Tuning an antibody Fv against a clostridial winged helix-turn-helix protein

The target was a winged helix-turn-helix domain-containing protein from Clostridia, possibly a single domain of it: MAEIEERTLPLEKIECADLKILLPEKMIYRNGQEIPLNRHEFDTLVYLARHPGWVQSKEQIYEAVWTEEVADYENAVMWCISQLRKKLEPDPDRLQYIHTVKGVGYKFENRSEE

The starting binder was an antibody Fv: VH: DVQLQESGPSLVKPSQTLSLTCSVTGDSITSSAWSWIRKFPGNRLEYMGYVYNSRIIFYNPSLKSRISITRDTSKNQYYLDLNSVTTEDTATYYCANYPLDYWGQGTLVTVSA VL: DIVLTQSPATLSVTPGNSVSLSCRASQSVRINLHWYQQKSHESPRLLIKYASKRASGIPSRFRGRGRGTRFRLSINSVETEDFGMYFCQQSDESYFTFGGGTKLEIK

Backbone model:
Amino acid sequence: MAEIEERTLPLEKIECADLKILLPEKMIYRNGQEIPLNRHEFDTLVYLARHPGWVQSKEQIYEAVWTEEVADYENAVMWCISQLRKKLEPDPDRLQYIHTVKGVGYKFENRSEE
Amino acid sequence: DVQLQESGPSLVKPSQTLSLTCSVTGDSITSSAWSWIRKFPGNRLEYMGYVYNSRIIFYNPSLKSRISITRDTSKNQYYLDLNSVTTEDTATYYCANYPLDYWGQGTLVTVSA
Amino acid sequence: DIVLTQSPATLSVTPGNSVSLSCRASQSVRINLHWYQQKSHESPRLLIKYASKRASGIPSRFRGRGRGTRFRLSINSVETEDFGMYFCQQSDESYFTFGGGTKLEIK
């Protein structure tokens, strides 16, 4: 009875194609292999993936993910996205999950077709 | 194939600026971010910061008022400037890639009158 | 700051025996914990990345384990070349921090 709330699975994970995000554990797997994301990268991925298809601006990502002030938040977000893509995307020339919408921001959208 | 080599003075006087160069061979410095780390007497390691480009730079908060990390892509080099040094800045200084897979050989810098 | 506490500070061992080194983080670093070896007059050498993955060229006698706040580096059948300093380092925050080190020395 008391242990049930620690192990309840509804709303505790996000699965999309070969990605599995375990929200309470703050872990992510691709094809069963754990992907080591740091705090900003993990929180950015979760923020985008909770709103699939929605475009989030650099400012929106910064406000949702950074708890500290930075001198240049736009570049901090760009660097974070770059590192997230490097770790997450199977093909850097054909992004599957994290997409740029020029002049607007970023979104999470599964594009498994080539 | 990536190699890093620190260069600069081995002796600096208190209150001066410590300036070091890291020369990178085997890859372009534009392909990665690049770090400075120092090791004090007594085996304490301190991460000093990294540079990716002129706009994406991270400094250790404890050094933020004194440190500058820059790069010159035409020379394939990046640099450390540490202002207003004291004897407490005596350490072996290393350059390394981010996230610290490859390290230079290190250079001992002594701050002494 | 994420503080990494290594123990013991010094570990004396006879070659051929096995040892385990500890690194404890002040807050969870997930698996973003790495181990380095540093011998006298050398630069640090990456041994284990992301808690448990051996870096290229590292012998299988080195094994890492852990997650969250508690990590261990095991060395089975210590060889004479293994003596030196061992450091843990976290990359969960952009401000990387290192443990204070464990000196592995001959008994």

The site included a helical patch around N75, A76 and W79, the adjoining loop residues A71 and D72, and a second stretch from E34 to R39. At the start, VH A33, Y50, Y52, I56 and Y98 gathered around target W79, while VL engaged the second stretch. Binder residues carry the label VH or VL, and unlabelled residues belong to the target. Numbering is sequential along each chain.

All structures and binding effects described here were computed, and none was measured in a laboratory. Each mutant was built from, and compared with, the best design so far, called the incumbent.

The first mutant, VH Y52->D / VH I56->N / VL I31->L, was predicted to bind far more weakly. VH Y52 and VH I56 had both rested against W79, and neither polar replacement did, although VH N56 found a hydrogen bond to the D72 backbone. VL L31 kept contact with E34 but let go of P36. The hydrogen bond from VH Y50 to W79 and the contact of VL R67 with M27 also disappeared. Uncovering the tryptophan was a plausible cost, but the three edits could not be separated.

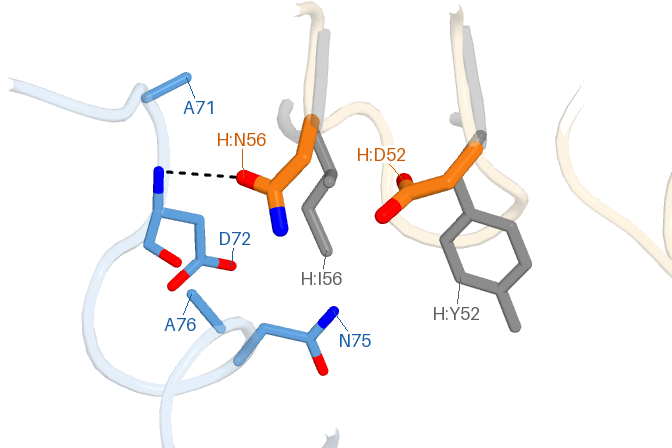
VH I56->N / VH Y52->D near A71, D72, N75 and A76, with the old binder laid onto the new pose, old side chains gray, new ones orange and target residues blue. Throughout, dashed lines are the polar contacts of just the one model drawn; only those that persist from model to model count as bonds in the text.

VL D92->L, in CDR-L3, was strongly disfavored by the calculation. The aspartate had formed a backbone-to-backbone hydrogen bond with R39, and with leucine the binder could not be placed reliably. Leucine has the same backbone groups, so the side chain presumably mattered through loop shape or through its charge near the arginine.

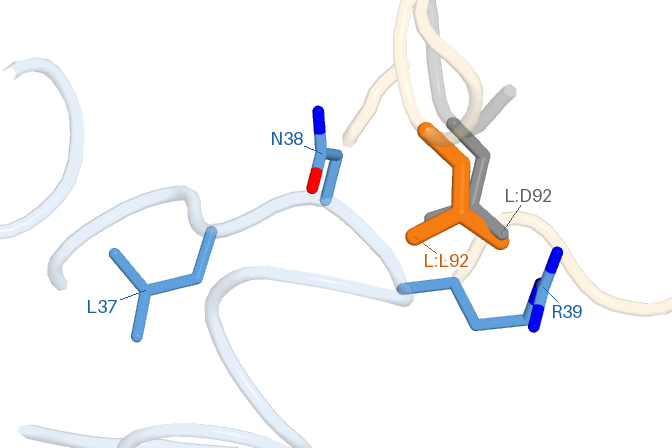
VL D92->L beside L37, N38 and R39, with the mutant laid onto the earlier pose.

In CDR-L1, VL N32->F was predicted to diminish binding sharply. The asparagine had hydrogen-bonded to the L37 backbone, whereas the mutant gave no dependable arrangement on the target. A phenyl ring cannot make that bond, and it may also have been too bulky so close to the target's main chain.

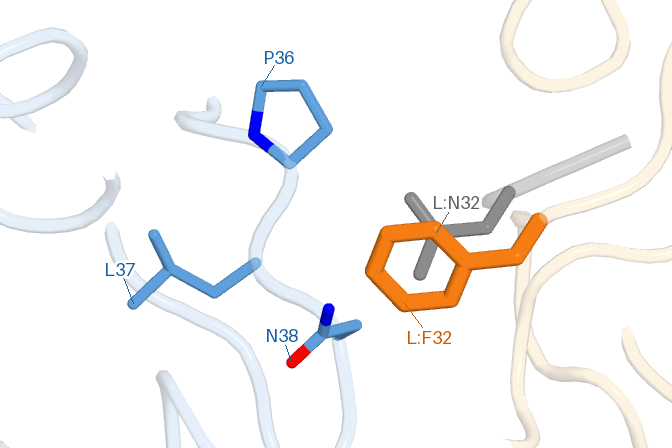
VL N32->F beside P36, L37 and N38.

The mutant VH R55->S / VL R30->I was predicted to bind worse. VH R55 had only grazed D72 and N75, and serine hydrogen-bonded to both. VL R30 had lain against R39 with its positive charge near K26, and isoleucine instead made contact with K26. These looked like local gains, but VH Y50 lost its hydrogen bond to W79 and VH I56 traded W79 for A76. A looser hold on the tryptophan may have outweighed the new bonds.

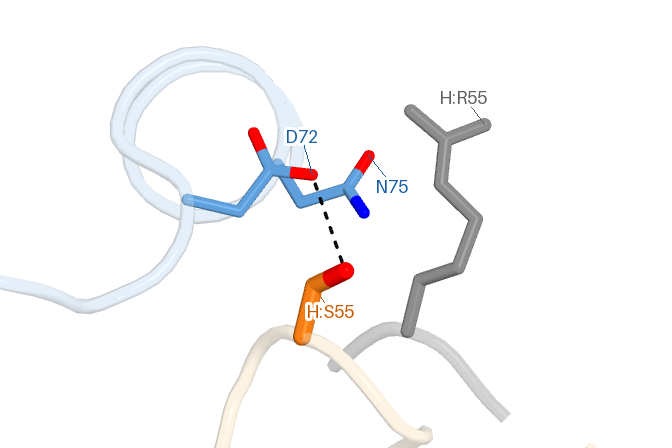
VH R55->S with D72 and N75.

For VH R55->L / VL N32->L, the prediction was much weaker binding, and the complex was too uncertain to read. VH R55 had made only light contact with D72 and N75, while VL N32 had supplied the bond to L37. The earlier phenylalanine result cast suspicion on the VL edit, though this pair did not isolate it.

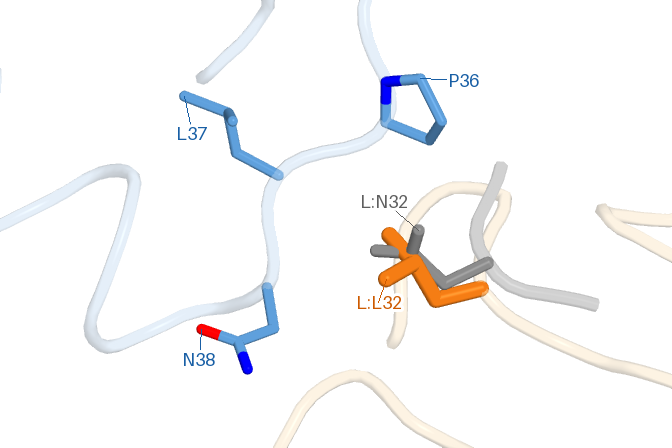
VL N32->L next to P36, L37 and N38.

VL E93->W left predicted binding about the same. The glutamate's salt bridge with R39 gave way to tryptophan lying against that arginine. VL D92 took up a salt bridge with R39 and VL Q27 added a hydrogen bond, although VL R30 brought a like charge close. The neighbors apparently compensated for the lost acid. The starting design remained the incumbent.

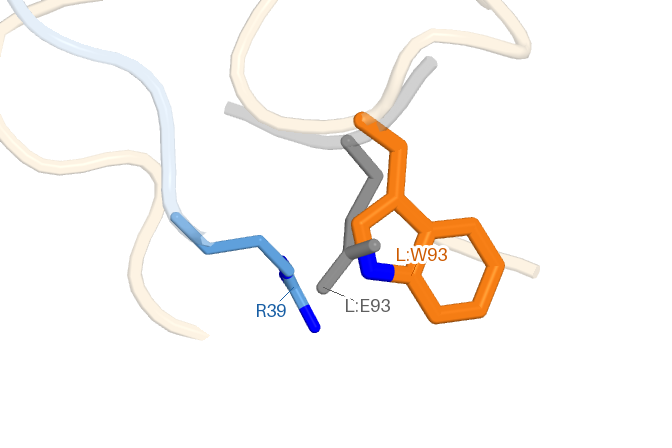
VL E93->W with R39.

The calculation heavily disfavored VH I56->Q / VH Y98->A / VL S91->N. Both VH residues had leaned on W79, with VH I56 also meeting N75, while VL S91 had just brushed N38. No trustworthy placement emerged for the mutant. Removing an aromatic ring and a nonpolar side chain from around W79 was a likely cause, though no single edit could be blamed.

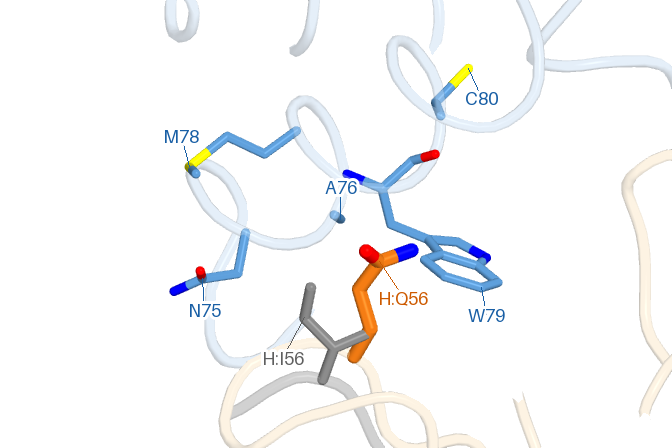
VH I56->Q near N75, A76, M78 and W79, with the mutant laid onto the earlier pose.

VL I31->D was predicted to bind far worse. The isoleucine had sat against E34 and P36, and with aspartate the binding geometry became uncertain. The edit probably carried two penalties: it withdrew nonpolar surface from the proline ring and put a negative charge next to a glutamate.

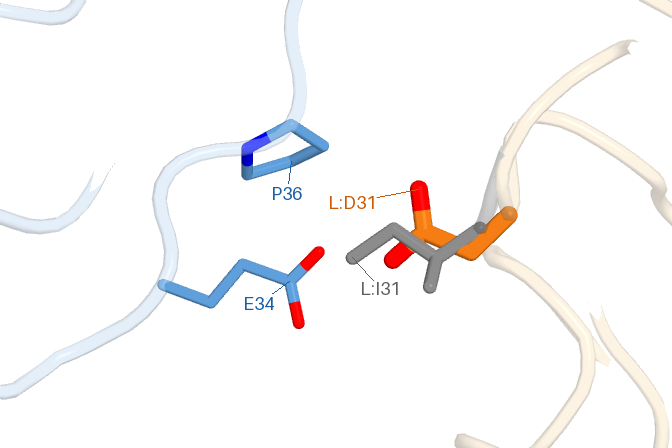
VL I31->D beside E34 and P36.

VH S32->N / VH Y52->H was predicted to boost binding, and it became the incumbent. In CDR-H1, VH S32 had made no lasting contact, while asparagine just reached W79. In CDR-H2, histidine preserved the tyrosine's contact with W79 and added a backbone hydrogen bond to N75. Keeping a ring against the tryptophan while gaining a polar contact may have helped, but the credit belonged to the pair.

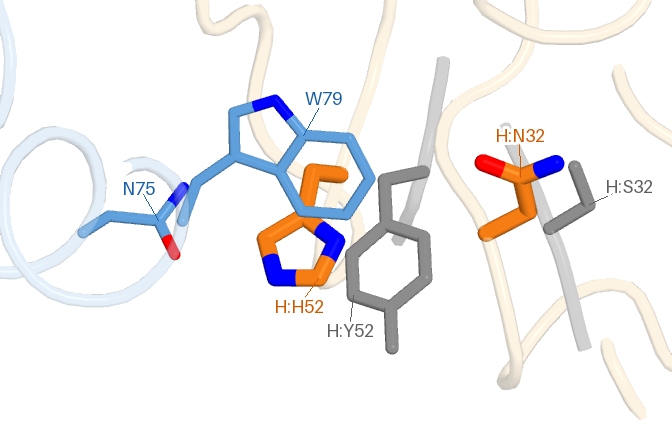
VH Y52->H / VH S32->N with N75 and W79.

With VH H52->Y / VL D92->L, the binder was predicted to bind much more weakly and had no reliable position on the target. The edits replaced the histidine that met N75 and W79 and the aspartate whose backbone bonded to R39. Tyrosine had been tolerated in the starting design, whereas this leucine had been damaging alone, so the VL edit was the likelier cause.

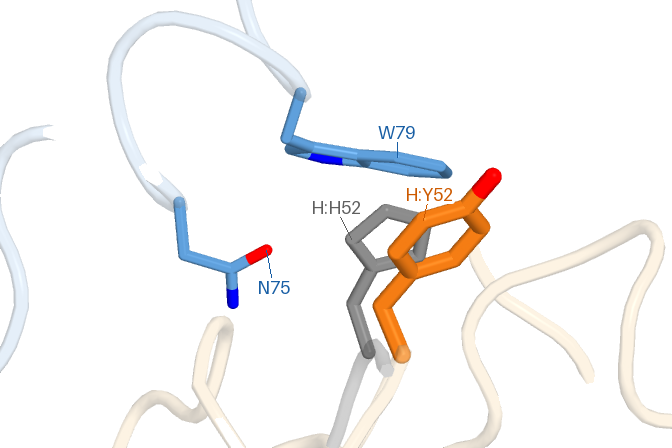
VH H52->Y near N75 and W79, with the mutant laid onto the earlier pose.

The single edit VH I56->A was favored by the calculation and was carried forward. In the incumbent, this isoleucine no longer had a steady partner, and alanine lightly touched A71 and D72. Elsewhere, VH I57 settled against A76, and VL R30 exchanged its like-charge encounter with K26 for a hydrogen bond to that residue's backbone. Trimming an idle side chain may have let CDR-H2 sit closer.

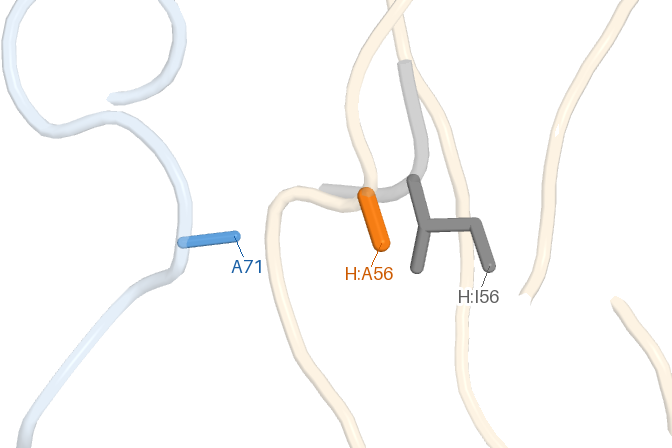
VH I56->A beside A71.

The mutant VH H52->Y / VH F58->L / VL Y95->L was predicted to bind more tightly and took over as the incumbent. Tyrosine retained the W79 contact and the backbone hydrogen bond to N75, giving up a further bond that histidine had by then made to N75. VH L58 grazed A71 where phenylalanine had lacked a steady contact, and VL position 95 had none before or after. VH Y50 came to rest against W79 and VH I57 formed a backbone-to-backbone bond with A71, although VL E93 neared the like-charged E68. The smaller leucines may have helped the loops settle, but none of the edits was tested alone.

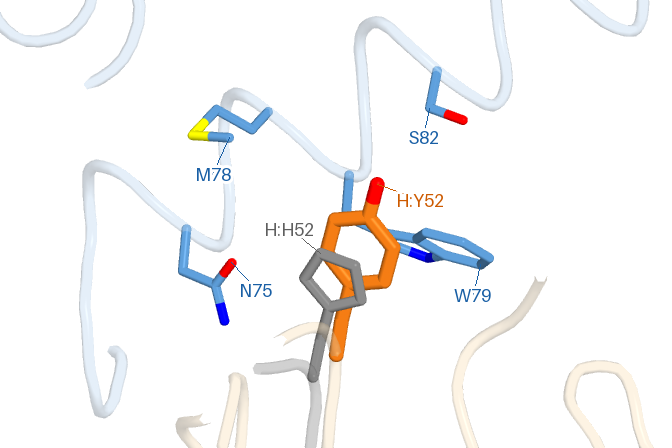
VH H52->Y with N75, M78, W79 and S82.

VH R55->N made no appreciable difference to predicted binding and was not kept. By now the arginine formed a salt bridge with D72. Asparagine replaced it with a hydrogen bond and close contact, and the backbone bond to N75 survived. A neutral polar partner thus seemed to serve D72 about as well as a charged one.

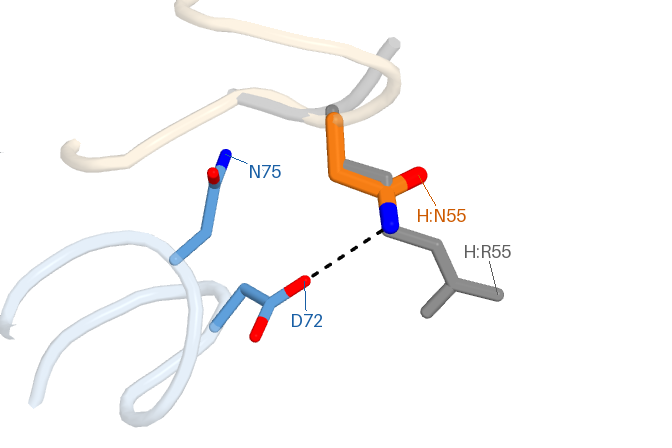
VH R55->N next to D72 and N75.

Made on this incumbent, VL D92->L was predicted to diminish binding greatly. Where aspartate had held the backbone bond to R39, leucine again left the complex without a credible geometry. The gains elsewhere evidently could not offset this substitution.

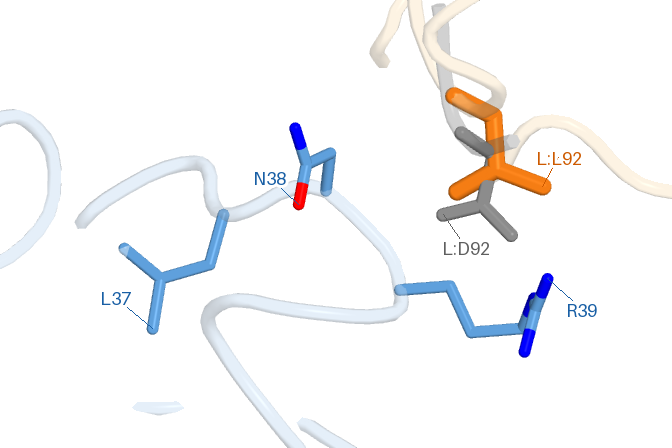
VL D92->L with L37, N38 and R39.

VL N32->M / VL S91->G was predicted to bind about as well as the incumbent, which stayed in place. Methionine gave up the hydrogen bond to L37 but lay along P36, L37 and N38, and glycine, like serine, only skimmed N38. VL R30 gained hydrogen bonds to the backbones of K26, L37 and N38. The asparagine's bond was therefore replaceable. Flexible methionine may have fitted where phenylalanine and leucine had not, or the glycine may have made room.

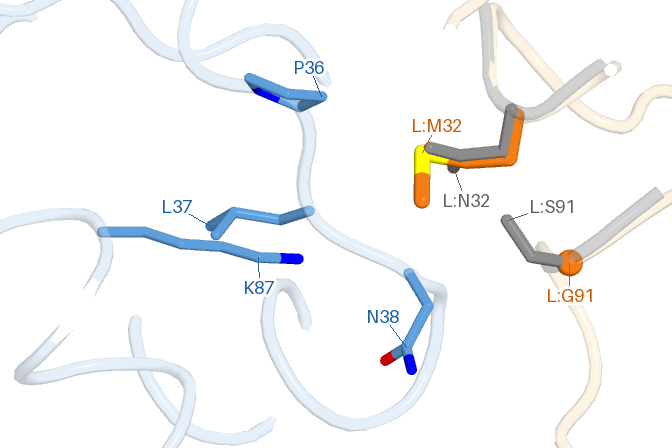
VL N32->M / VL S91->G near P36, L37, N38 and K87.

The calculation strongly disfavored VH A56->F / VL S91->T / VL E93->A. Phenylalanine pressed against N75, which the small VH A56 had only brushed, and VH I57 lost its bond to A71 and its contacts with N75 and A76. VL T91 remained marginal at N38. VL A93 forfeited the salt bridge to R39, though VL Q27, S28 and D92 gained contacts there. Since losing that bridge had been tolerated earlier, displacement of CDR-H2 by the large ring was a reasonable but unproven explanation.

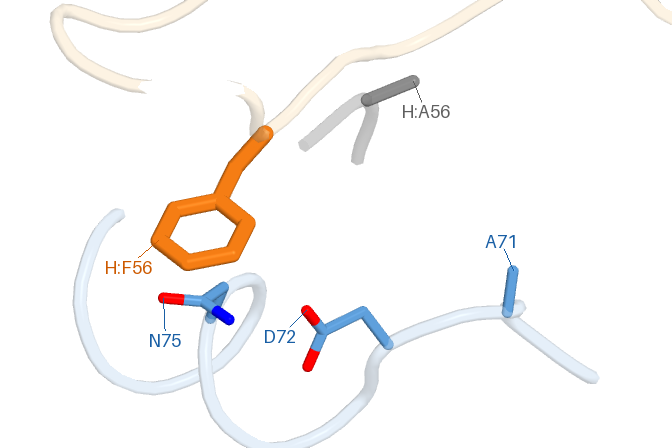
VH A56->F beside A71, D72 and N75.

VL D92->S was predicted to bind worse, a milder loss than with leucine. Serine kept the backbone-to-backbone bond with R39, and VL R30 gained bonds to the K26 and L37 backbones, so the contacts did not explain the decline. The aspartate's negative charge may have been useful near R39 even without a direct salt bridge.

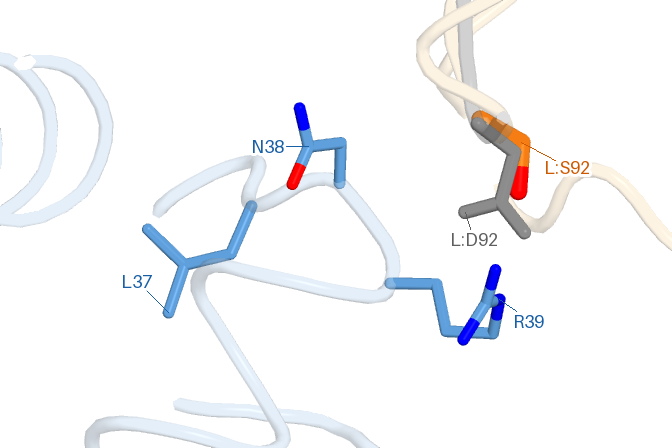
VL D92->S next to L37, N38 and R39.

The best design overall was the incumbent produced by the twelfth mutant, and it was predicted to bind far better than the start. Its net edits were VH S32->N / VH I56->A / VH F58->L / VL Y95->L, since VH position 52 had returned to tyrosine.

Its sequence was: VH: DVQLQESGPSLVKPSQTLSLTCSVTGDSITSNAWSWIRKFPGNRLEYMGYVYNSRAILYNPSLKSRISITRDTSKNQYYLDLNSVTTEDTATYYCANYPLDYWGQGTLVTVSA VL: DIVLTQSPATLSVTPGNSVSLSCRASQSVRINLHWYQQKSHESPRLLIKYASKRASGIPSRFRGRGRGTRFRLSINSVETEDFGMYFCQQSDESLFTFGGGTKLEIK

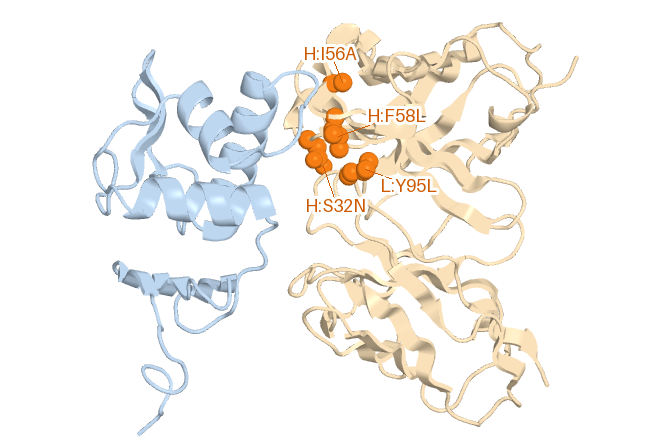
The whole final complex, with the target pale blue, the binder pale orange and the side chains that differ from the start as orange spheres.

Taken together, the predictions favored a binder that held both patches. Target W79 was best served by an aromatic and nonpolar surround of VH A33, Y50, Y52, I57 and Y98, with histidine also workable at VH 52. Nearby, CDR-H2 supplied polar contacts: VH N53 to N75, arginine or asparagine at VH 55 to D72, and the VH I57 backbone to A71. Small alanine was favored at VH 56, while VH N32, VH L58 and VL L95 were favored only as parts of combined edits.

On the second patch, the predictions favored nonpolar VL I31 and aromatic VL Y50 against P36, positive VL R67 opposite E34, and aspartate at VL 92 beside R39. VL 32 accepted asparagine, or methionine together with VL G91, and VL 93 accepted glutamate or tryptophan. The clearest things to avoid were leucine or, less severely, serine at VL 92, aspartate at VL 31 and phenylalanine at VL 32. The combined edits also argued against a bulky ring at VH 56 and against thinning the cover around target W79.